# Redesigning a minibinder against an acylphosphatase

The target is an acylphosphatase from Desulfovibrionaceae.

Target sequence: MLSYTCVVEGKVTGGNFQSWVQSTAQLLGLKGWVRNVADRKAEILLQGDAAKFTAFREHLLAEAPIVDRGEITCNTIEYDKVFDVFEIRG

Starting binder, the first template: HNQSEDYREFLKGIKGDKGLSPGQKRYLLRFFRRFERIIEREYRRLRRQGKIREAEQIKRQFEEWKREFIKKYPSLKKPILQ

Predicted starting complex, target first:
Amino acid sequence: MLSYTCVVEGKVTGGNFQSWVQSTAQLLGLKGWVRNVADRKAEILLQGDAAKFTAFREHLLAEAPIVDRGEITCNTIEYDKVFDVFEIRG
Amino acid sequence: HNQSEDYREFLKGIKGDKGLSPGQKRYLLRFFRRFERIIEREYRRLRRQGKIREAEQIKRQFEEWKREFIKKYPSLKKPILQ
């Protein structure tokens, strides 16, 4: 099964970034998770239809609440686990 | 009921929803407008490439999403408002 990953650079802590990501994924019916891996780096895993992922990516690039935003890079990956919710993992 | 009519009435309901702040209304309406625009763009791209089955699948996925979203919105509204 194809999944999508996005790596987000910028200040992703101290604000509402993770809740914004979760809300946006939930509106689109995408599953997976988001986690902050450092003060300036977050990882997002997404599972769902390609058109929904495209909408997520464009919304992320246009609207995400990231202070001092760096690069946002997304890729298609294979992932063994299937998720049925979108969760915040830390 | 016609699902396209239900979806359009849902969007009109957001504009008049006194339980939403102006910022929440703008977020939701910009989100829906962007999603609609992306679906239309991808549909047209696939048609131009001769990928008719894939184009129709994009339309079906969007119609399914509209149906499911309207059904689940009361539950989703709570997290968006927090």

Every structure and outcome here is a computer prediction, not a laboratory measurement.

## Trial 1: Phe35Arg and Gln61Thr

Q: Binder Phe35 rests on target Leu28, Lys52 and Ala55, while binder Gln61 grazes target Asp49. What do Phe35Arg and Gln61Thr do?

A: The modelled interface deteriorates sharply, and the binder cannot be placed reliably. Arginine's charge may be a poor match for a largely nonpolar patch.

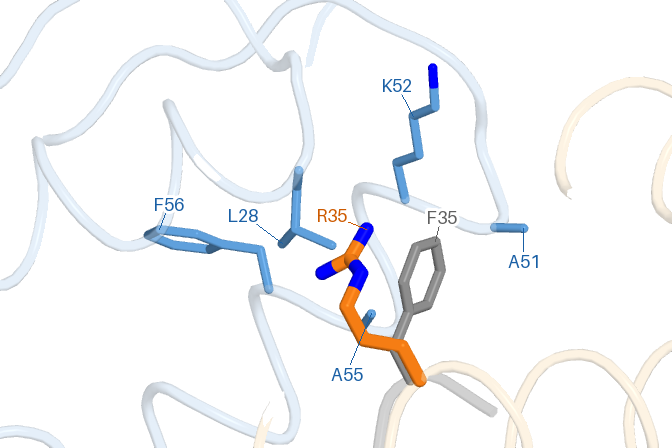
Phe35Arg overlaid on the template's pose, with the old side chain gray, the new one orange, and target residues including Leu28, Lys52 and Ala55 blue. The close-ups each come from a single predicted structure, whose polar contacts are dashed; the description keeps to bonds found in a majority of the models.

## Trial 2: Arg30Val and Phe31His

Q: On the binder's second helix, Arg30 forms a salt bridge with target Glu63, and its neighbor Phe31 lies against target Leu27, Leu28 and His59. How do Arg30Val and Phe31His fare?

A: The variant ranks far lower, with no dependable pose. Valine cannot form a salt bridge and histidine is more polar than phenylalanine, so either could be responsible.

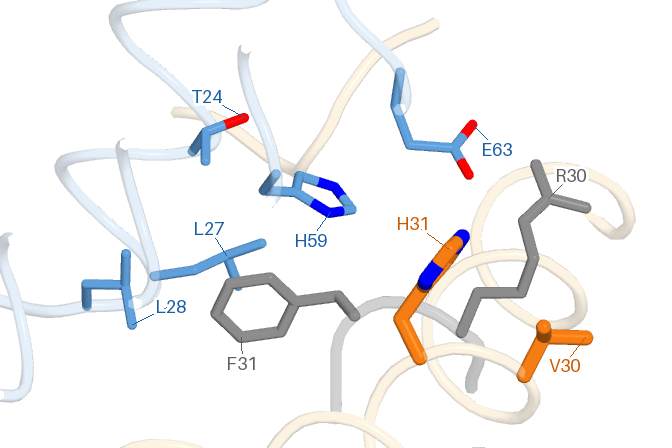
Arg30Val and Phe31His overlaid on the template's pose, near target Leu27, His59 and Glu63.

## Trial 3: Tyr27Ser and Phe31Asn

Q: Binder Tyr27 touches target Trp20 and Leu27 and hydrogen-bonds to target Thr24. Binder Phe31 also covers target Leu27. What follows from Tyr27Ser and Phe31Asn?

A: Predicted binding is greatly reduced, and no convincing complex emerges. Small polar side chains probably cannot cover the target's leucines as the rings do.

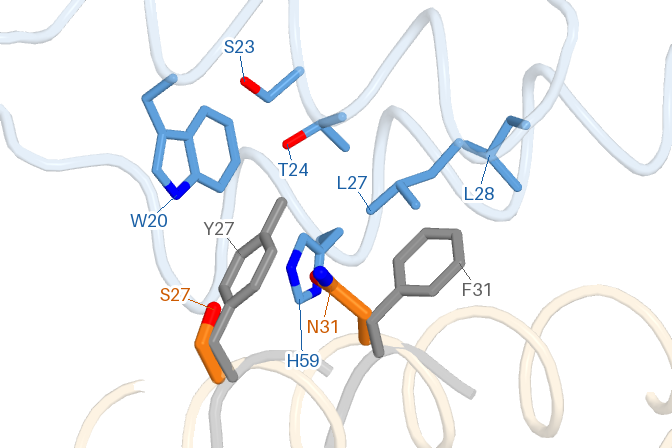
Tyr27Ser and Phe31Asn overlaid on the template's pose, near target Trp20, Leu27 and Leu28.

## Trial 4: Phe35Met and Ile38Asn

Q: Binder Ile38 meets target Thr54, Ala55 and Glu58, sharing the alanine with binder Phe35. What happens with Phe35Met and Ile38Asn?

A: This pair ranks far lower and leaves the pose uncertain. Methionine is nonpolar but flexible, and asparagine is polar, so both may loosen the packing.

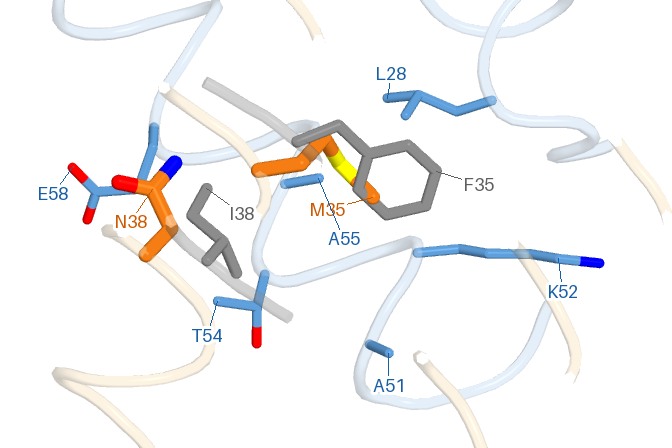
Phe35Met and Ile38Asn beside target Leu28, Ala55 and Glu58.

## Trial 5: Phe35Trp and Pro79Lys

Q: Binder Phe35 sits over target Leu28, Lys52 and Ala55, and binder Pro79 skims target Ser23 and Gln26. How do Phe35Trp and Pro79Lys compare?

A: Predicted binding is reduced. Tryptophan keeps the old partners and adds target Ala51, while lysine makes no lasting contact. The larger ring may fit awkwardly, or losing proline may alter the backbone.

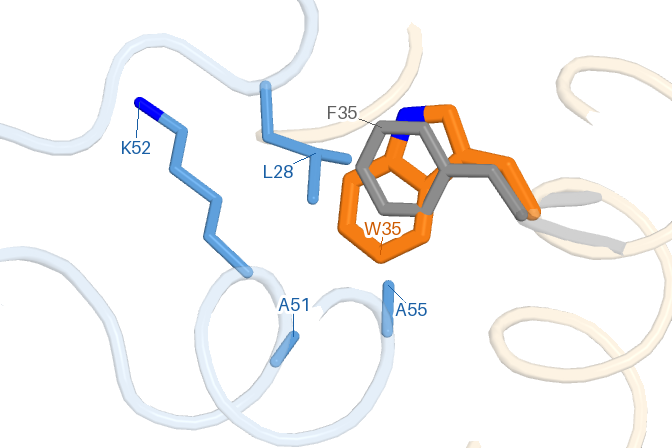
Phe35Trp with target Leu28, Ala51, Lys52 and Ala55.

## Trial 6: Tyr7Phe

Q: Tyr7, on the binder's first helix, has no stable contact with the target. Does removing its hydroxyl through Tyr7Phe matter?

A: The modelled interface improves, and this becomes the template. Binder Phe7 also stays off the target, but binder Trp65 gains a hydrogen bond to the backbone of target Leu28. The effect looks indirect, perhaps a shift in how the helices pack.

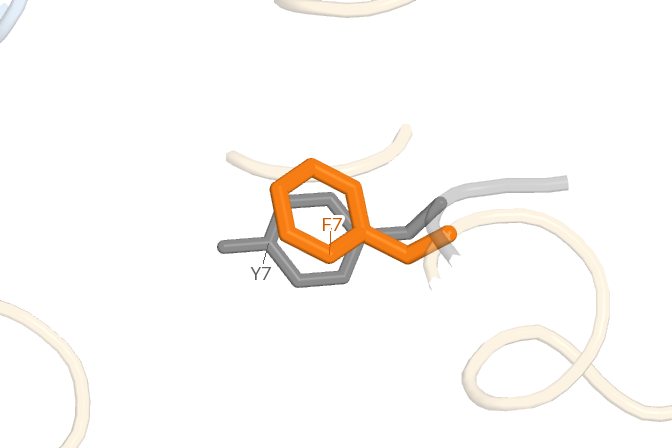
Tyr7Phe, with no target residue near enough to draw.

## Trial 7: Leu28Lys and Ile38Phe

Q: The binder's own Leu28 touches target Leu27, and binder Ile38 lies along target Thr54, Ala55 and Glu58. What comes of Leu28Lys and Ile38Phe?

A: The design ranks far lower and finds no reliable position. A charge beside the target's leucine or a bulky ring against its helix could each disrupt the fit.

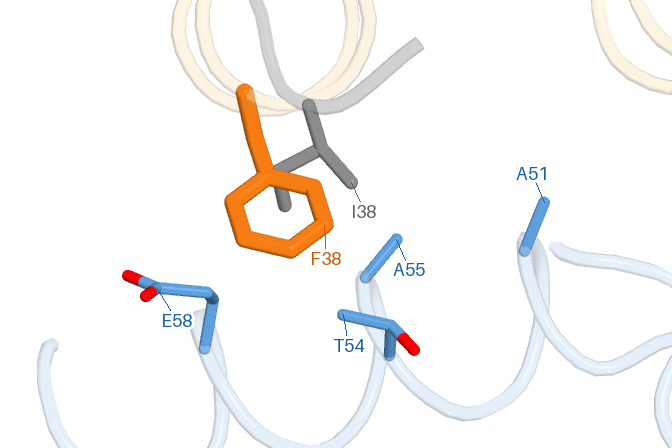
Ile38Phe near target Thr54, Ala55 and Glu58.

## Trial 8: Gln3Asn and Lys72Arg

Q: Neither Gln3 on the binder's first helix nor Lys72 on its third consistently reaches the target. What do Gln3Asn and Lys72Arg change?

A: Predicted binding is improved, and both substitutions join the template. Binder Arg72 hydrogen-bonds to the backbone of target Gln26 and Leu27, while binder Trp65 loses its bond to the latter. The asparagine makes no steady contact. Arginine's branched tip suits backbone carbonyls, a plausible explanation, though it is not tested alone.

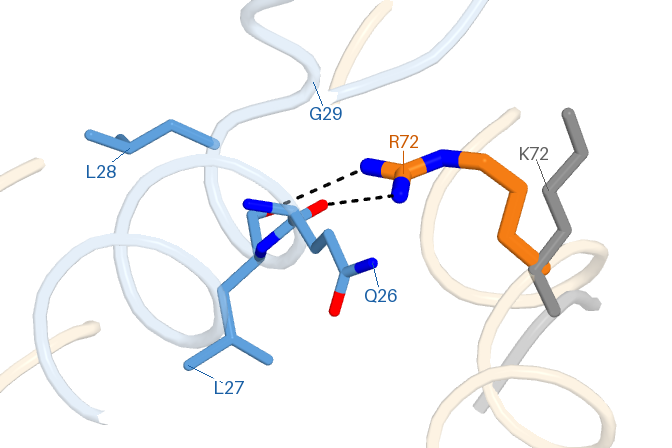
Lys72Arg beside target Gln26, Leu27, Leu28 and Gly29.

## Trial 9: Ile38Trp and Phe69Gln

Q: Binder Ile38 faces the surface around target Ala55, and binder Phe69 leans on target Leu27. Where do Ile38Trp and Phe69Gln rank?

A: They rank far lower, without a trustworthy pose. Tryptophan may be too large for its site, and glutamine likely removes nonpolar cover from the leucine.

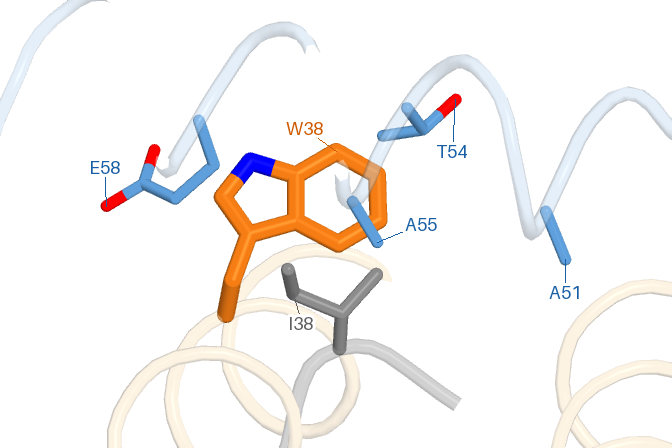
Ile38Trp near target Thr54, Ala55 and Glu58.

## Trial 10: Phe35Asp and Ile80Val

Q: Binder Phe35 contacts target Leu28, Lys52 and Ala55, while binder Ile80 now meets target Ser23 and Gln26. What about Phe35Asp with Ile80Val?

A: The modelled interface deteriorates severely, leaving no clear arrangement. Despite the nearby lysine, burying aspartate is probably costly, and the shorter valine may contribute.

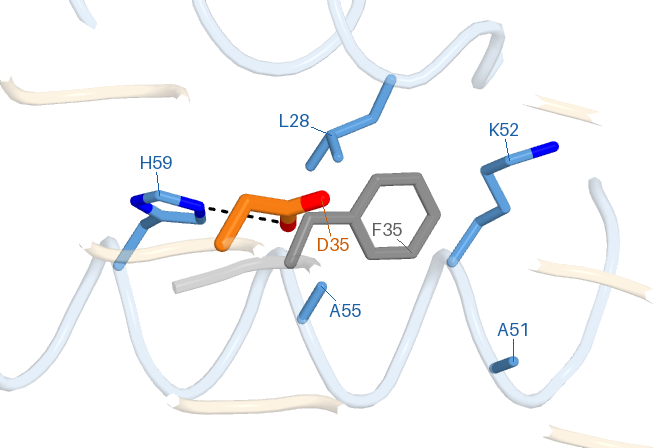
Phe35Asp with target Leu28, Lys52 and Ala55.

## Trial 11: Phe31Tyr and Phe69Met

Q: Binder Phe31 and Phe69 both press on target Leu27, and the former also reaches target Leu28 and His59. How do Phe31Tyr and Phe69Met perform?

A: Predicted binding is strongly reduced. Tyrosine hydrogen-bonds to target Thr24 but leaves target Leu28, and methionine only brushes target Leu27. Binder Tyr27 loses its own bond to that threonine, so the design seems to exchange hydrogen bonds while giving up leucine packing.

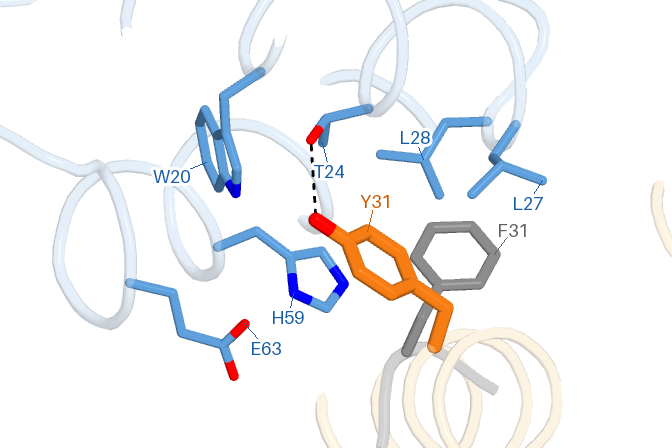
Phe31Tyr among target Thr24, Leu27, Leu28 and His59.

## Trial 12: Leu11Arg and Phe35Tyr

Q: Binder Leu11 has no regular target partner, whereas binder Phe35 has target Leu28, Lys52 and Ala55. What is the effect of Leu11Arg and Phe35Tyr?

A: The variant ranks higher and becomes the template. Tyrosine keeps the leucine and alanine contacts, arginine stays off the target, and binder Trp65 regains its bond to the backbone of target Leu27. That bond may help, but neither substitution can be credited alone.

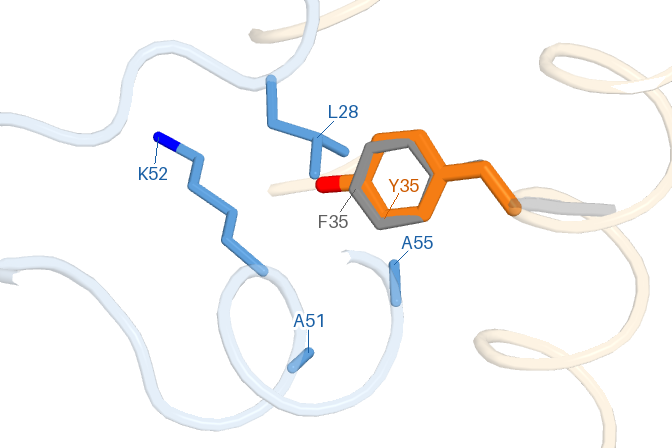
Phe35Tyr with target Leu28, Ala51, Lys52 and Ala55.

## Trial 13: Phe31Ile and Gln61Ile

Q: Binder Phe31 spans target Leu27, Leu28 and His59, and binder Gln61 rests against target Asp49. What do Phe31Ile and Gln61Ile bring?

A: The modelled interface deteriorates. Binder Ile31 keeps the same partners, but binder Ile61 only grazes target Asp49 and Lys52. Although the first helix gains contacts, binder Trp65 and Arg72 lose bonds to the target backbone, suggesting a less favorable seating.

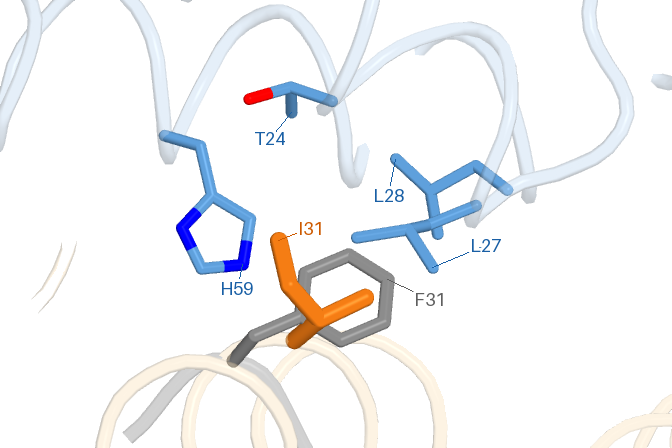
Phe31Ile among target Thr24, Leu27, Leu28 and His59.

## Trial 14: Leu28Asn and Arg34His

Q: Binder Leu28 touches target Leu27. Binder Arg34 hydrogen-bonds to target His59 and pairs with the charge of target Glu63. How do Leu28Asn and Arg34His fare?

A: They rank far lower. Histidine keeps the hydrogen bond but not the salt bridge, asparagine scarcely reaches the leucine, and binder Arg72 loses its bonds to the target backbone. These losses probably add up.

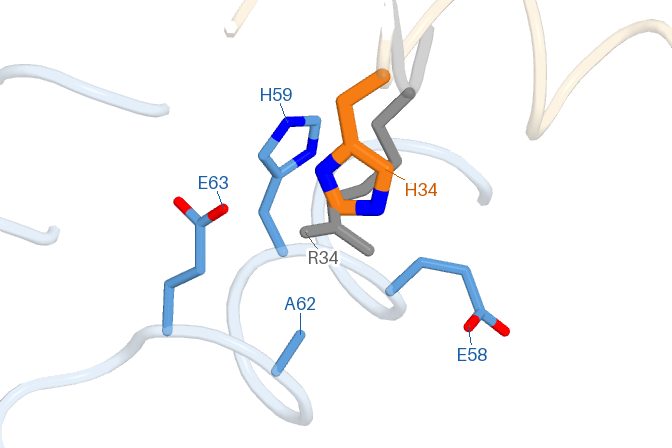
Arg34His near target Glu58, His59 and Glu63.

## Trial 15: Ile58Phe and Gln61Glu

Q: On the binder's third helix, Ile58 makes no lasting target contact and Gln61 meets target Asp49. What happens with Ile58Phe and Gln61Glu?

A: Predicted binding is improved, and the template takes both. Phenylalanine settles against target Ala50, Ala51 and Thr54, while glutamate hydrogen-bonds to the backbone of target Ala51, which binder Ile39 now touches too. The broader interface apparently outweighs placing a negative charge near target Asp49.

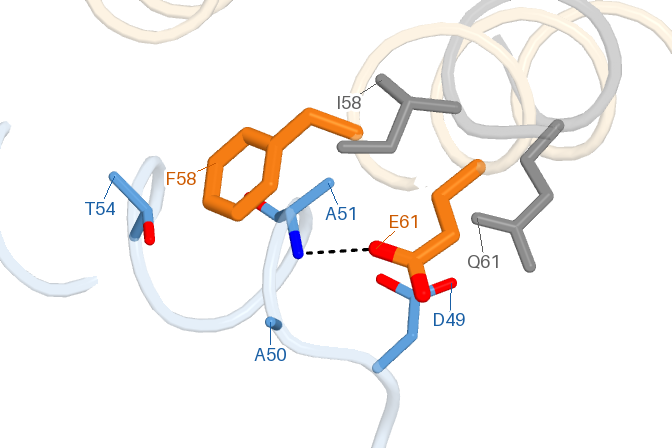
Ile58Phe and Gln61Glu beside target Asp49, Ala50, Ala51 and Thr54.

## Trial 16: Phe31Tyr and Tyr35Asn

Q: Binder Phe31 and Tyr35 share target Leu28, and the tyrosine also covers target Ala55. What results from Phe31Tyr and Tyr35Asn?

A: The modelled interface deteriorates greatly. Binder Tyr31 retains phenylalanine's partners, but binder Asn35 trades its packing for a hydrogen bond to target His59. Added polarity at either position may suit the leucine patch poorly.

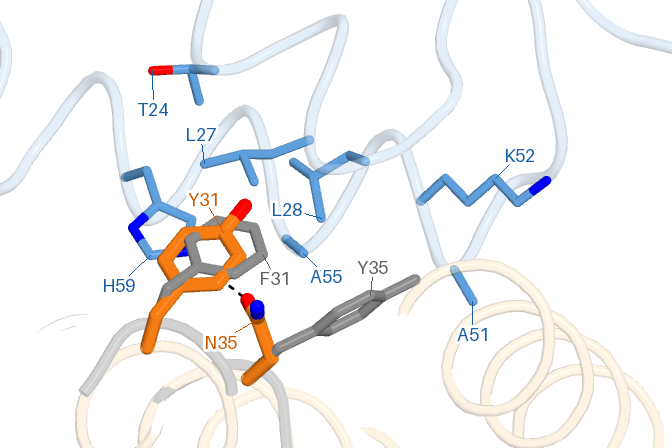
Phe31Tyr and Tyr35Asn with target Leu27, Leu28, Ala55 and His59.

## Trial 17: Tyr27Pro and Trp65Val

Q: Binder Tyr27 lies on target Leu27, and binder Trp65 hydrogen-bonds to the backbone of target Leu27 and Leu28. What do Tyr27Pro and Trp65Val do?

A: Predicted binding is sharply reduced, and the pose is unresolved. Proline tends to break helices and valine lacks tryptophan's ring NH, so either might explain it.

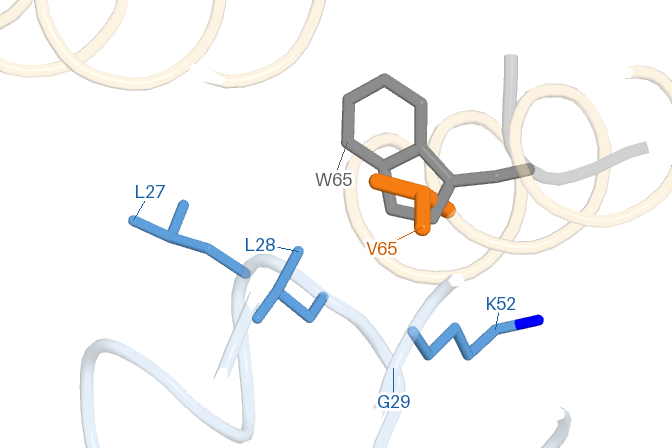
Trp65Val overlaid on the template's pose, near target Leu27, Leu28 and Lys52.

## Trial 18: Phe31Met and Ile38Val

Q: Binder Phe31 covers target Leu27, Leu28 and His59, and binder Ile38 touches target Ala55 and Glu58. How do Phe31Met and Ile38Val compare?

A: The pair ranks far lower, with no credible placement. Both side chains remain nonpolar, suggesting that shape and size also matter at one or both sites.

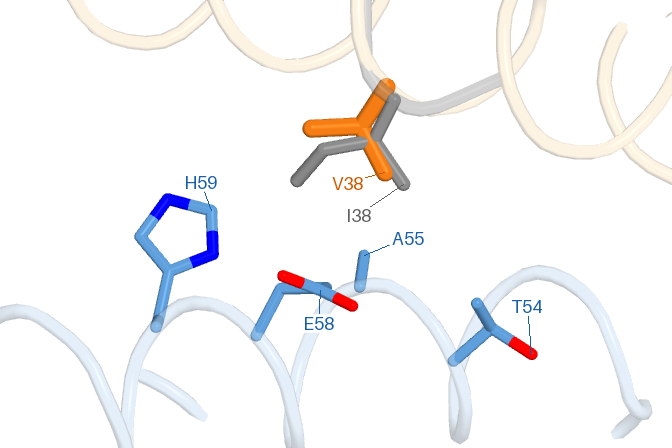
Ile38Val overlaid on the template's pose, near target Thr54, Ala55 and Glu58.

## Trial 19: Tyr35Val and Ile80Phe

Q: Binder Tyr35 rests on target Leu28 and Ala55, and binder Ile80 on target Gln26 and Leu27. What follows from Tyr35Val and Ile80Phe?

A: Predicted binding is essentially unchanged, so the template stays. Valine only skims the target, phenylalanine makes no steady contact, and binder Ile38 regains target Thr54. The contacts do not readily explain this tolerance.

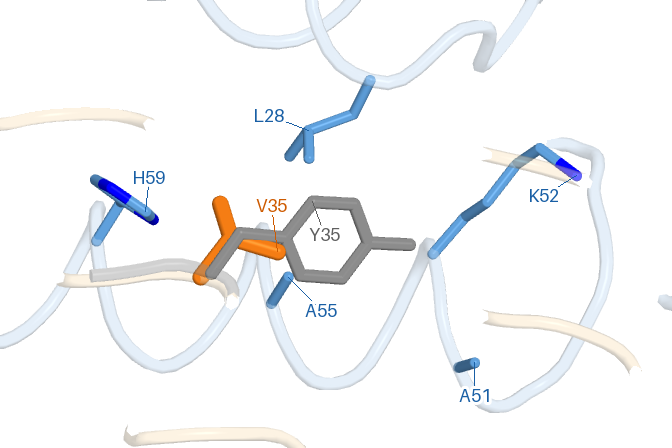
Tyr35Val with target Leu28, Ala55 and His59.

## What this target wants

The best design, from trial 15, ranks far higher than the start and has a confidently predicted interface. It carries Gln3Asn, Tyr7Phe, Leu11Arg, Phe35Tyr, Ile58Phe, Gln61Glu and Lys72Arg.

Final sequence: HNNSEDFREFRKGIKGDKGLSPGQKRYLLRFFRRYERIIEREYRRLRRQGKIREAEQFKREFEEWKREFIKRYPSLKKPILQ

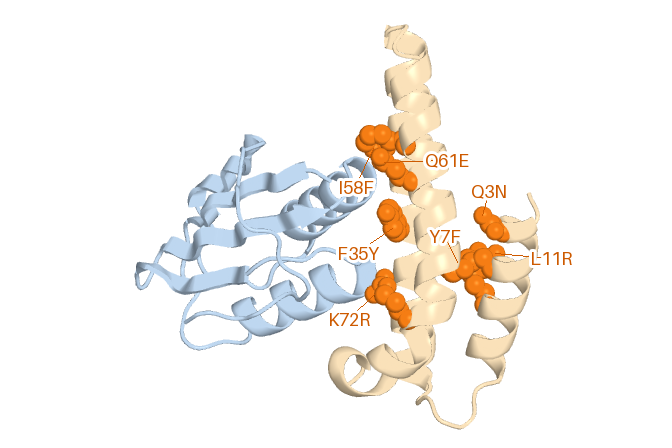
The final complex, with the target pale blue, the binder pale orange and side chains that differ from the start as orange spheres.

The predictions favor nonpolar cover for target Leu27 and Leu28, supplied by binder Tyr27, Phe31, Tyr35 and Phe69, with binder Trp65 and Arg72 donating hydrogen bonds to the adjacent backbone. Binder Ile38 fits against target Ala55, and binder Phe58 and Glu61 extend the interface around target Ala51. Positive binder Arg34 and Arg41 pair with target Glu63 and Glu58, respectively.

They also favor keeping binder Phe31 and Ile38: every replacement ranks lower, although each comes with a second substitution. Binder position 35 is more forgiving, accepting phenylalanine, tyrosine or valine, though variants with methionine or tryptophan rank lower. The changes to avoid appear to be charged or small polar residues over the target's leucines, bulky rings at binder position 38, and the loss of salt bridges to target Glu63.